# Changing a minibinder against a universal stress protein

The target was a universal stress protein from Kushneria phosphatilytica, possibly a single domain of it.

Target sequence: MFRSLLIPVDGSGHARRALSIACQLVAADGVLHLLNVQEIPTSTYGIATIGTRPPLDTFSKEVAEEAGRAALDSMMETMPAHQCRVETGVRVGSPAHTIIEEAERLGVEAIVMGSRGLSDFRGMMVGSVSHRVSHTAPCTVISVHDAPHVHGERACAL

Starting binder: MKRKKPKPIVFDVDGDLVIVLGYNKGDRRFFRIEFPFDEEDIDEIVKKLPKKLGLSKDDYEKLKKVVKVLFRYYKEEKRKYFN

Backbone model:
Amino acid sequence: MFRSLLIPVDGSGHARRALSIACQLVAADGVLHLLNVQEIPTSTYGIATIGTRPPLDTFSKEVAEEAGRAALDSMMETMPAHQCRVETGVRVGSPAHTIIEEAERLGVEAIVMGSRGLSDFRGMMVGSVSHRVSHTAPCTVISVHDAPHVHGERACAL
Amino acid sequence: MKRKKPKPIVFDVDGDLVIVLGYNKGDRRFFRIEFPFDEEDIDEIVKKLPKKLGLSKDDYEKLKKVVKVLFRYYKEEKRKYFN
């Protein structure tokens, strides 16, 4: 059983899947660290003010953190039964780097993550974020991808 | 695979009950574990786990636990598609 796990969550089905697996891997006296990472749009800097439009507050760290909290709350509402401690956090930054940084800061034994559910489509054997985390993290990484049976030719009727 | 540092371990799960544990990059260890669609006996899958990984006894037990949890999870996912 693992004593500490980091689970990046974004409210997606992939993240829920990863969290469900993590709940089964964590020790009863362990801790689950749920982490949401909010990206900063690269166009937020002074470049957005070059035109005639006034600077937009389309990005606000406070709004991003509020959105991250909402995603975490949603994930916690649907968590399987667990006896371990659950800690949550919102960070702003690039996903792979932030996940690795948090894993190191917290000293987690493993990271359990989905393939983000991005348009990684059939290259889903490797999601870009999960790929980078898998190759650079300071700890064990458990990466859960979409089932390739989406086209269902063998056993799936749906 | 001549690894001096047995950690970290990566479990890269591919659907359809096929667990794809990638191969090593640098000092990391990756495994390929497959759950055949019709496999019913998790103990047979656990017996196929590579013994040459240089894992500590504790890490090997964690590996077995991860494999068992993933097997159960994906068996349940398949059941949804047949019901």
């Amino acid at each position: 059983m693992f004593r500490s796990l980091l689970i990046p969550v974004d409210g997606s089905g992939h993240a829920r899947r990863a969290l469900s697996i993590a709940c089964q891997l964590v020790a009863a006296d362990g801790v689950l660290h749920l982490l949401n990472v909010q990206e900063i749009p690269t166009s937020t800097y002074g470049i957005a003010t070059i035109g005639t439009r006034p600077p937009l507050d389309t990005f606000s760290k406070e709004v991003a953190e509020e959105a991250g909290r909402a995603a975490l709350d949603s994930m916690m509402e649907t968590m399987p039964a667990h006896q371990c401690r659950v800690e949550t956090g919102v960070r702003v930054g690039s996903p792979a780097h932030t996940i690795i940084e948090e894993a190191e800061r917290l000293g987690v034994e493993a990271i359990v993550m989905g393939s983000r559910g991005l348009s990684d489509f059939r290259g889903m054997m490797v999601g870009s974020v999960s790929h980078r985390v898998s190759h650079t993290a300071p700890c064990t990484v458990i990466s859960v991808h979409d089932a390739p049976h989406v086209h269902g030719e063998r056993a799936c009727a749906l | 695979m001549k690894r001096k540092k047995p950690k970290p371990i990566v479990f890269d799960v591919d659907g359809d009950l096929v667990i794809v544990l990638g191969y090593n990059k640098g000092d990391r260890r990756f495994f390929r574990i497959e759950f055949p669609f019709d496999e019913e006996d998790i103990d047979e899958i656990v017996k196929k786990l590579p013994k040459k990984l240089g894992l500590s006894k504790d890490d090997y037990e964690k590996l077995k636990k991860v494999v068992k949890v993933l097997f159960r999870y994906y068996k349940e996912e398949k059941r949804k598609y047949f019901n």

All structures and all shifts in binding were predicted by computation, not measured.

## Trial 1: F11R/R28K

Binder Phe11, in the first strand, had no steady target contact. Loop residue Arg28 hydrogen-bonded to the backbone of target Ser134 and Ala137 and lay against His135. The binder was changed by F11R/R28K, and what followed for predicted binding was little net effect.

The pose shifted, Arg11 found no partner, and Lys28 only grazed the target. The arginine's hydrogen bonds were apparently dispensable in this design. The starting binder remained the current lead.

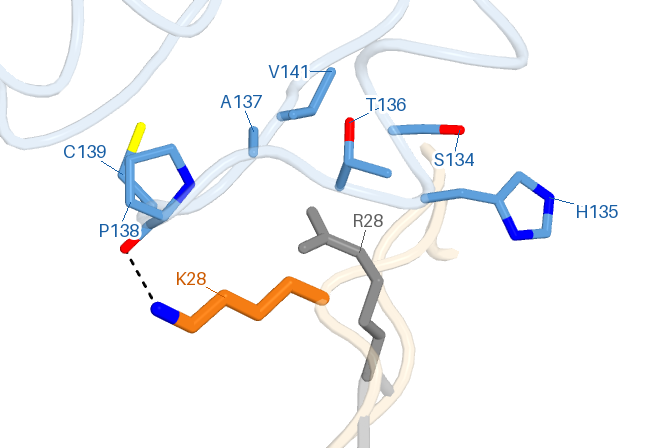
R28K beside target Ser134, His135 and Ala137, with the old side chain gray, the new one orange and target residues blue. Dashes in these pictures mark polar contacts in a single prediction; the description keeps to bonds found in a majority of the models.

## Trial 2: F30Y/Y74Q

Binder Phe30, in the third strand, rested on target His135, while Tyr74, in the second helix, brushed target Val144 and His145. On this prediction, F30Y/Y74Q would leave binding about the same.

The pose moved and neither new residue kept a steady contact, suggesting that neither original ring had contributed much. The pair was not kept.

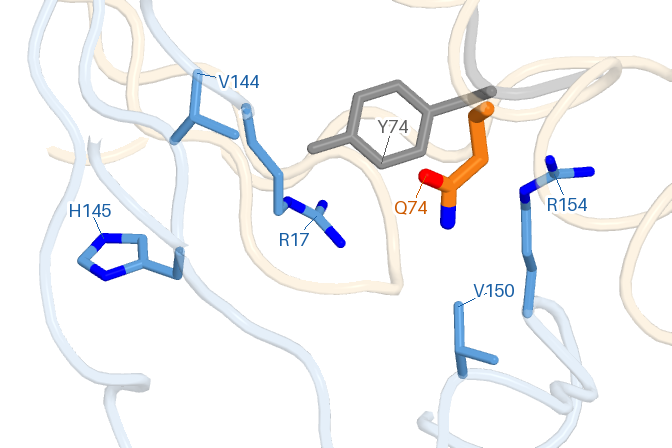
Y74Q with target Arg17, Val144 and His145.

## Trial 3: D12L/D16R

Binder Asp12, in the first strand, hardly reached target His145, and Asp16, in the second, lay against target Pro148. In the D12L/D16R variant, the predicted hold on the target was much stronger.

In a shifted pose, Leu12 formed backbone-to-backbone hydrogen bonds with target Ser143 and His145, while Arg16 had no steady contact. Binder Pro8 paired with the backbone of target Val141, and binder Lys7 and Ile9 met target Cys139 and Ser134, respectively. The binder's first strand now ran along a target strand. Leucine suits strands better than aspartate and may have encouraged this pairing, although neither change was tested alone. This variant became the current lead.

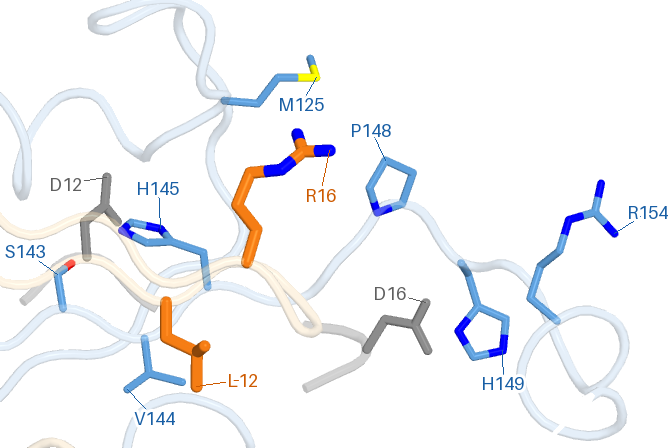
D12L/D16R with target Ser143, His145 and Pro148.

## Trial 4: K47R/Y73V

Binder Lys47, in the first helix, had no steady target contact. Tyr73, in the second, hydrogen-bonded to target Arg17 and packed against Arg17, Ile21 and Val144. With K47R/Y73V, what followed for modelled binding was impairment.

Arg47 stayed out of contact, the pose shifted, and Val73 only skimmed target Arg17, Ile21 and Gln24. Valine probably lacked the reach and hydroxyl that let tyrosine span this patch. A new salt bridge from binder Glu77 to target Arg17 did not compensate, and the changes were dropped.

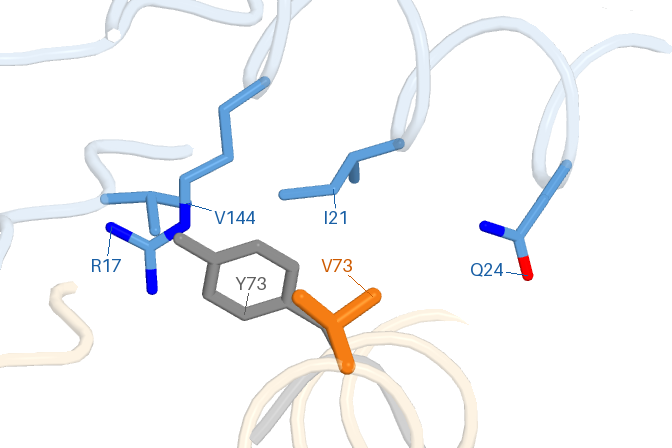
Y73V with target Arg17, Ile21, Gln24 and Val144.

## Trial 5: I9L/F37I

Binder Ile9, in the first strand, touched target Ser134, and loop residue Phe37 had no steady contact. On this prediction, I9L/F37I would make binding scarcely different.

Leu9 kept target Ser134 and added Val141, Ile37 remained uninvolved, and binder Tyr74 and Glu77 reached target Pro148. Position 9 seemed to accept either similarly sized hydrophobic residue. The current lead stood.

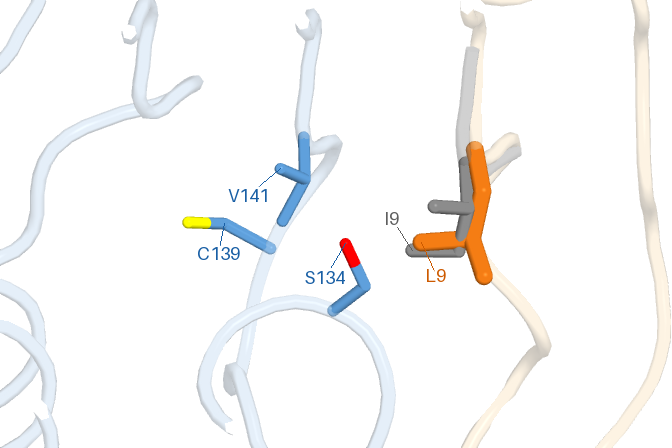
I9L with target Ser134, Cys139 and Val141.

## Trial 6: L70I/F82W

In the binder's second helix, Leu70 sat against target Ile21 and Ile142, while Phe82 had no steady contact. In the L70I/F82W variant, the computed hold was much weaker.

Ile70 retained only target Ile21, and Trp82 gained nothing. As the pose shifted, binder Pro8 and Leu12 lost their backbone bonds to target Val141 and His145, respectively, and binder Phe11 left target Val126. Isoleucine branches closer to the backbone and may have fitted poorly between helix and strand, though the tryptophan could also have contributed. Both were discarded.

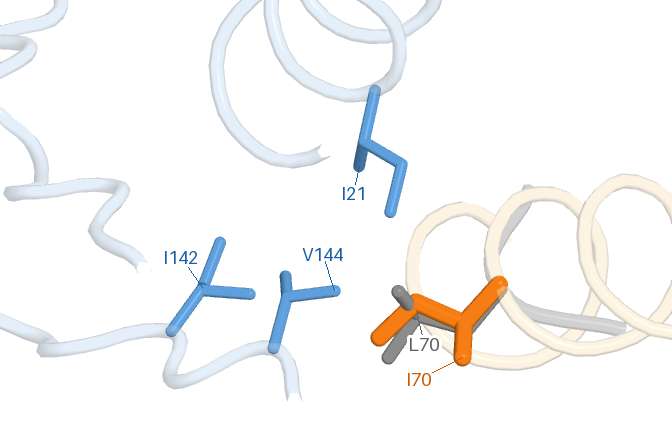
L70I with target Ile21, Ile142 and Val144.

## Trial 7: D14N/V69F

Binder loop residue Asp14 grazed target Ala147, and Val69, in the second helix, nestled against target Gln24 and Leu25. The binder was changed by D14N/V69F, and what followed for predicted binding was severe impairment.

No reliable pose emerged, so new contacts could not be assigned. A phenyl ring may have been too bulky where the two helices met, but its effect could not be separated from that of Asn14. The current lead was retained.

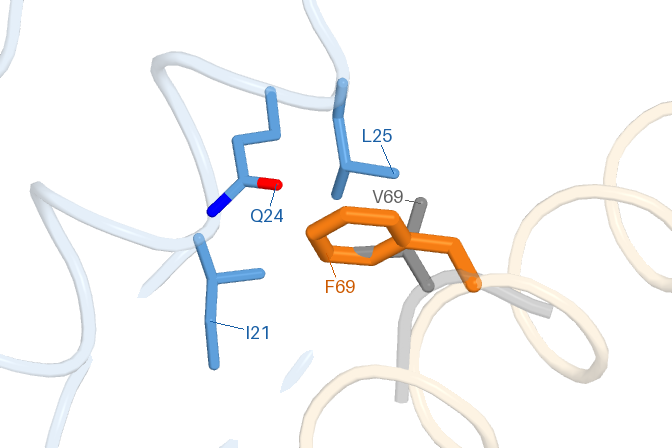
V69F with target Ile21, Gln24 and Leu25.

## Trial 8: L12M/Y81T

Binder Leu12 paired with the backbone of target Ser143 and His145, and Tyr81, late in the second helix, touched target His151. On this prediction, L12M/Y81T would make binding much weaker.

Met12 kept both backbone bonds, so these did not require leucine. Thr81 lost contact, however, and in the shifted pose binder Pro8 parted from target Val141 and binder Leu70 from target Ile142. Either change might have unsettled the fit, and neither was kept.

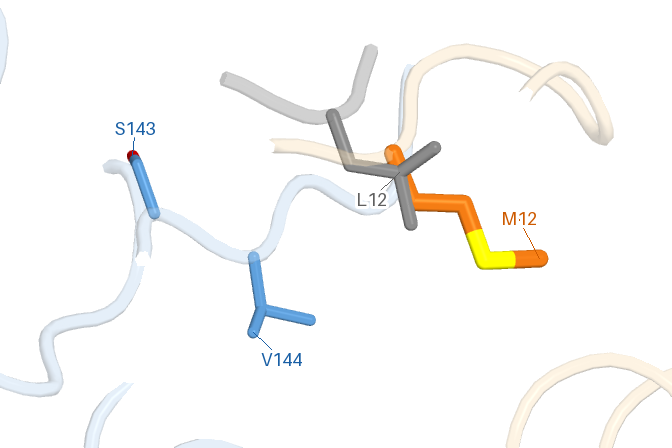
L12M with target Ser143 and Val144.

## Trial 9: L12P/K62Y

Binder Leu12 supplied backbone bonds to target Ser143 and His145. Lys62, in the second helix, lay on target Phe2 and formed a salt bridge with Glu109. In the L12P/K62Y variant, the modelled hold was far weaker.

The complex had no dependable pose. Proline lacks a backbone amide hydrogen and distorts strands, so it plausibly broke the pairing, leaving the effect of Tyr62 unknown. The variant was set aside.

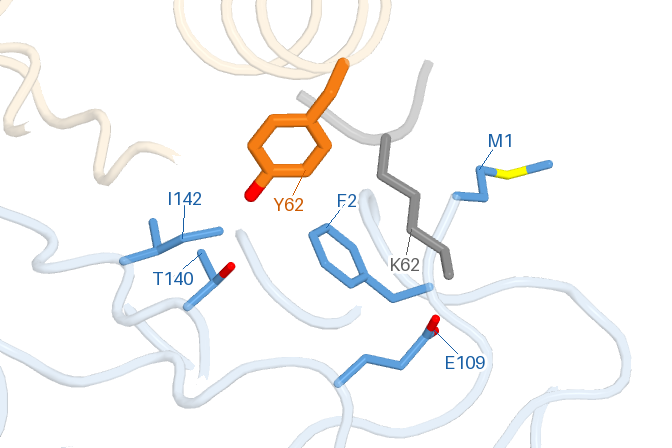
K62Y with target Met1, Phe2 and Glu109.

## Trial 10: F37Q/F82K

Neither binder Phe37, in a loop, nor Phe82, at the end of the second helix, steadily touched the target. With F37Q/F82K, what followed for computed binding was impairment.

Both replacements also stayed out of contact, and binder Arg28 gained packing against target His135. These contacts did not explain the decline. The current lead was unchanged.

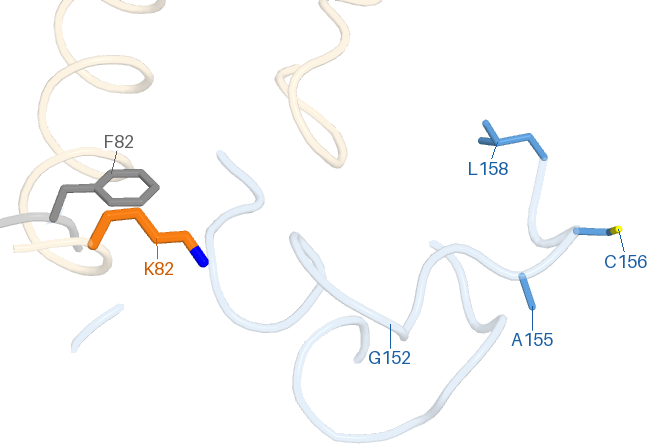
F82K with target Ala155, Cys156 and Leu158.

## Trial 11: D27P/K62N

Binder loop residue Asp27 had no steady contact, while Lys62 touched target Phe2 and paired with the charge of Glu109. On this prediction, D27P/K62N would make binding stronger.

Asn62 gave up the salt bridge, kept target Phe2 and hydrogen-bonded to the backbone of target Met1. Pro27 made no steady contact, but nearby binder Tyr23 gained a hydrogen bond to target His131 and packing on Ser134, and binder Asn24 met target His135. Proline may have stiffened the loop in a useful shape, and the short neutral amide may have suited the target's N-terminus. The two changes were carried forward together in the current lead.

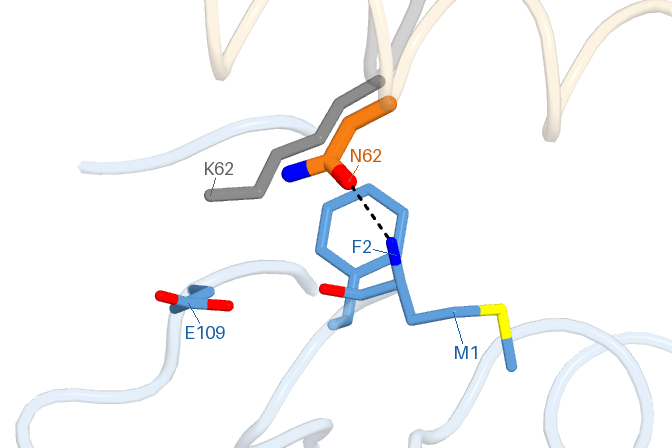
K62N with target Met1, Phe2 and Glu109.

## Trial 12: K7G/N62K

Binder Lys7, just before the first strand, rested on target Cys139. Asn62 bonded to the backbone of target Met1 and touched Phe2. In the K7G/N62K variant, the predicted hold was much weaker.

Gly7 only brushed target Thr140, and binder Ile9 lost target Val141. Lys62 kept target Phe2 and recovered the Glu109 salt bridge, but sat near the like charge of target Arg3. Glycine's flexibility may have frayed the strand pairing, with repulsion possibly adding to the cost. Neither change was adopted.

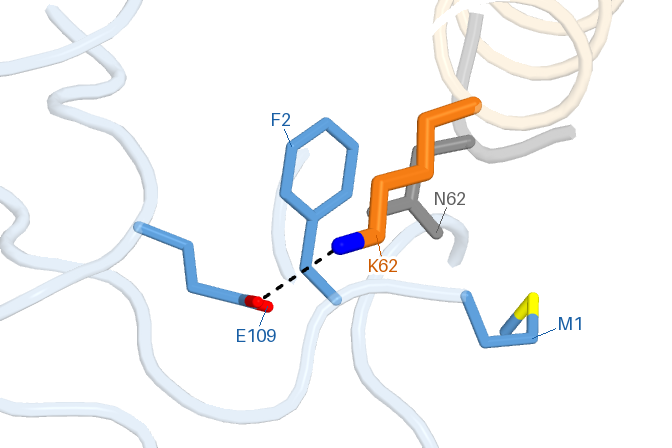
N62K with target Met1, Phe2 and Glu109.

## Trial 13: G15V/N24Q

In the binder's loops, Gly15 had no steady contact and Asn24 leaned on target His135. The binder was changed by G15V/N24Q, and what followed for modelled binding was a large impairment.

No trustworthy pose was found. Gly15 lay in the turn after the first strand, where valine might not adopt the required backbone angles, although the longer Gln24 could also have interfered. The current lead stayed.

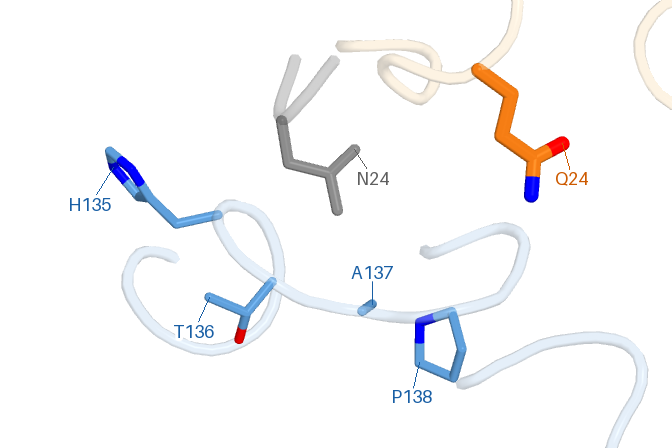
N24Q, with the variant laid onto the earlier design's pose, beside target His135, Thr136 and Ala137.

## Trial 14: V13I/G15V

Binder Val13, in the first strand, packed against target His145 and Pro148, and Gly15 had no steady partner. On this prediction, V13I/G15V would weaken binding greatly.

In a shifted pose, Ile13 touched target Ser143 and His145, and Val15 found no partner. Binder Arg28 and Phe30 reached target His135, but binder Ile9, Val10 and Tyr23 lost target Val141, Ile142 and His131, respectively. A second large decline with G15V suggested that the turn needed glycine, though that change was never isolated. The pair was rejected.

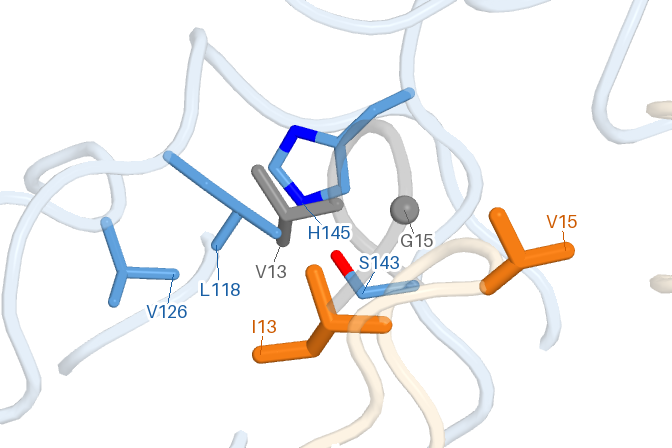
V13I/G15V, with the old binder laid onto the new pose, beside target Val126, Ser143 and His145.

## Trial 15: L70A/Y73T

Binder Leu70 bridged target Ile21 and Ile142, while Tyr73 bonded to target Arg17 and covered Ile21 and Val144. In the L70A/Y73T variant, the computed hold was far weaker.

Ala70 lost steady contact, and Thr73 made only a hydrogen bond to target Gln24. The pose shifted and brought some new contacts, including binder Leu12 on target Ile21, but binder Ile9 left target Val141 and binder Tyr23 left target His131 and Ser134. Shrinking both side chains probably left the hydrophobic patch underfilled. The current lead was kept.

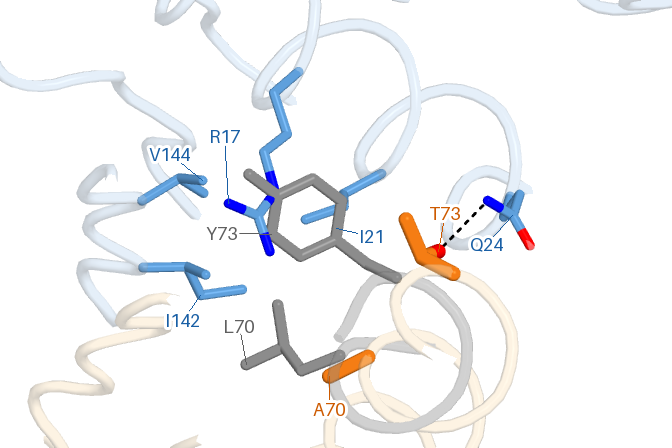
L70A/Y73T with target Arg17, Ile21, Gln24, Ile142 and Val144.

## Trial 16: N62K/Y73E

Binder Asn62 engaged target Met1 and Phe2, and Tyr73 spanned target Arg17, Ile21 and Val144. With N62K/Y73E, what followed for predicted binding was marked impairment.

Lys62 traded the bond to target Met1 for the Glu109 salt bridge. Glu73 touched target Ile21 and hydrogen-bonded to Ser20 and Gln24, and binder Glu77 formed a salt bridge with target Arg17. Binder Val10 and Asn24 lost target Ile142 and His135, respectively. The added polar contacts probably could not replace the ring's broad packing, although Lys62 may have shared the cost. This variant was not kept.

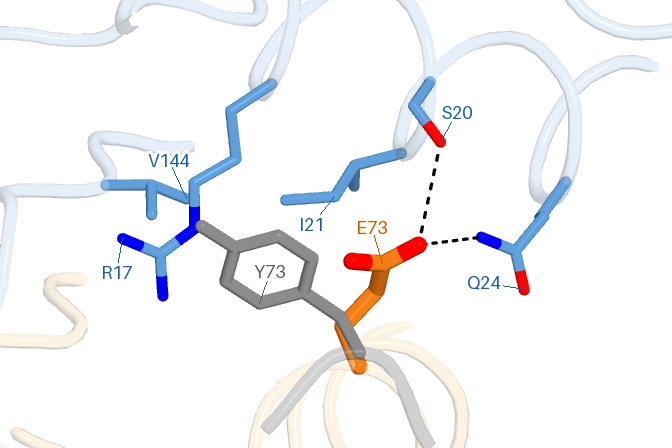
Y73E with target Arg17, Ser20, Ile21, Gln24 and Val144.

## The final design

The best design came from trial 11 and carried D12L/D16R/D27P/K62N. It had a confidently modelled interface and was predicted to bind much better than the starting binder.

Final binder: MKRKKPKPIVFLVDGRLVIVLGYNKGPRRFFRIEFPFDEEDIDEIVKKLPKKLGLSKDDYENLKKVVKVLFRYYKEEKRKYFN

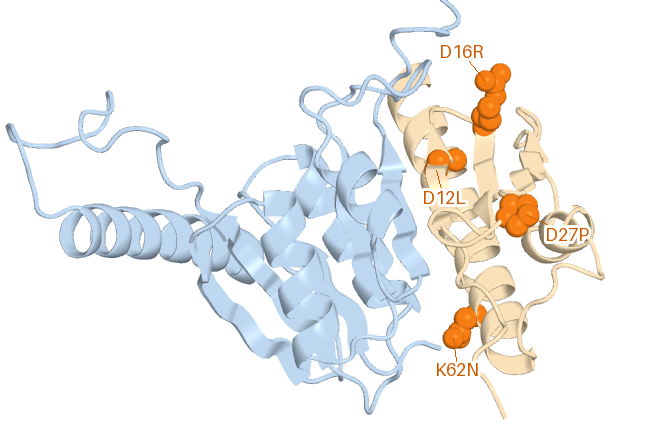
The whole final complex, with the target pale blue, the binder pale orange and side chains that differ from the start as orange spheres.

## What the target wants from a binder

The predictions favored a strand paired with target Val141, Ser143 and His145 through the backbone of binder Pro8, Val10 and Leu12. The favored strand had isoleucine or leucine at position 9, leucine at 12 and valine at 13, flanked by Lys7 and Gly15. Binder Tyr23 and Asn24 added contacts along target His131, Ser134 and His135, possibly helped by Pro27.

Alongside the strand, they favored a helix covering the hydrophobic patch of target Phe2, Ile21, Leu25 and Ile142. Binder Val66 and Val69 supplied compact nonpolar side chains, Leu70 reached both isoleucines, and Tyr73 combined broad packing with a hydrogen bond to target Arg17. At the edges, binder Arg72 bonded to target Gln24, and neutral Asn62 appeared preferable to lysine near the target's N-terminus.

Since changes came in pairs, individual roles remained inferences. The predictions argued against proline at binder position 12, glycine at 7, valine at 15, a bulky ring at 69, isoleucine or alanine at 70, and smaller or acidic replacements for Tyr73. They favored preserving strand pairing and hydrophobic fit over adding salt bridges.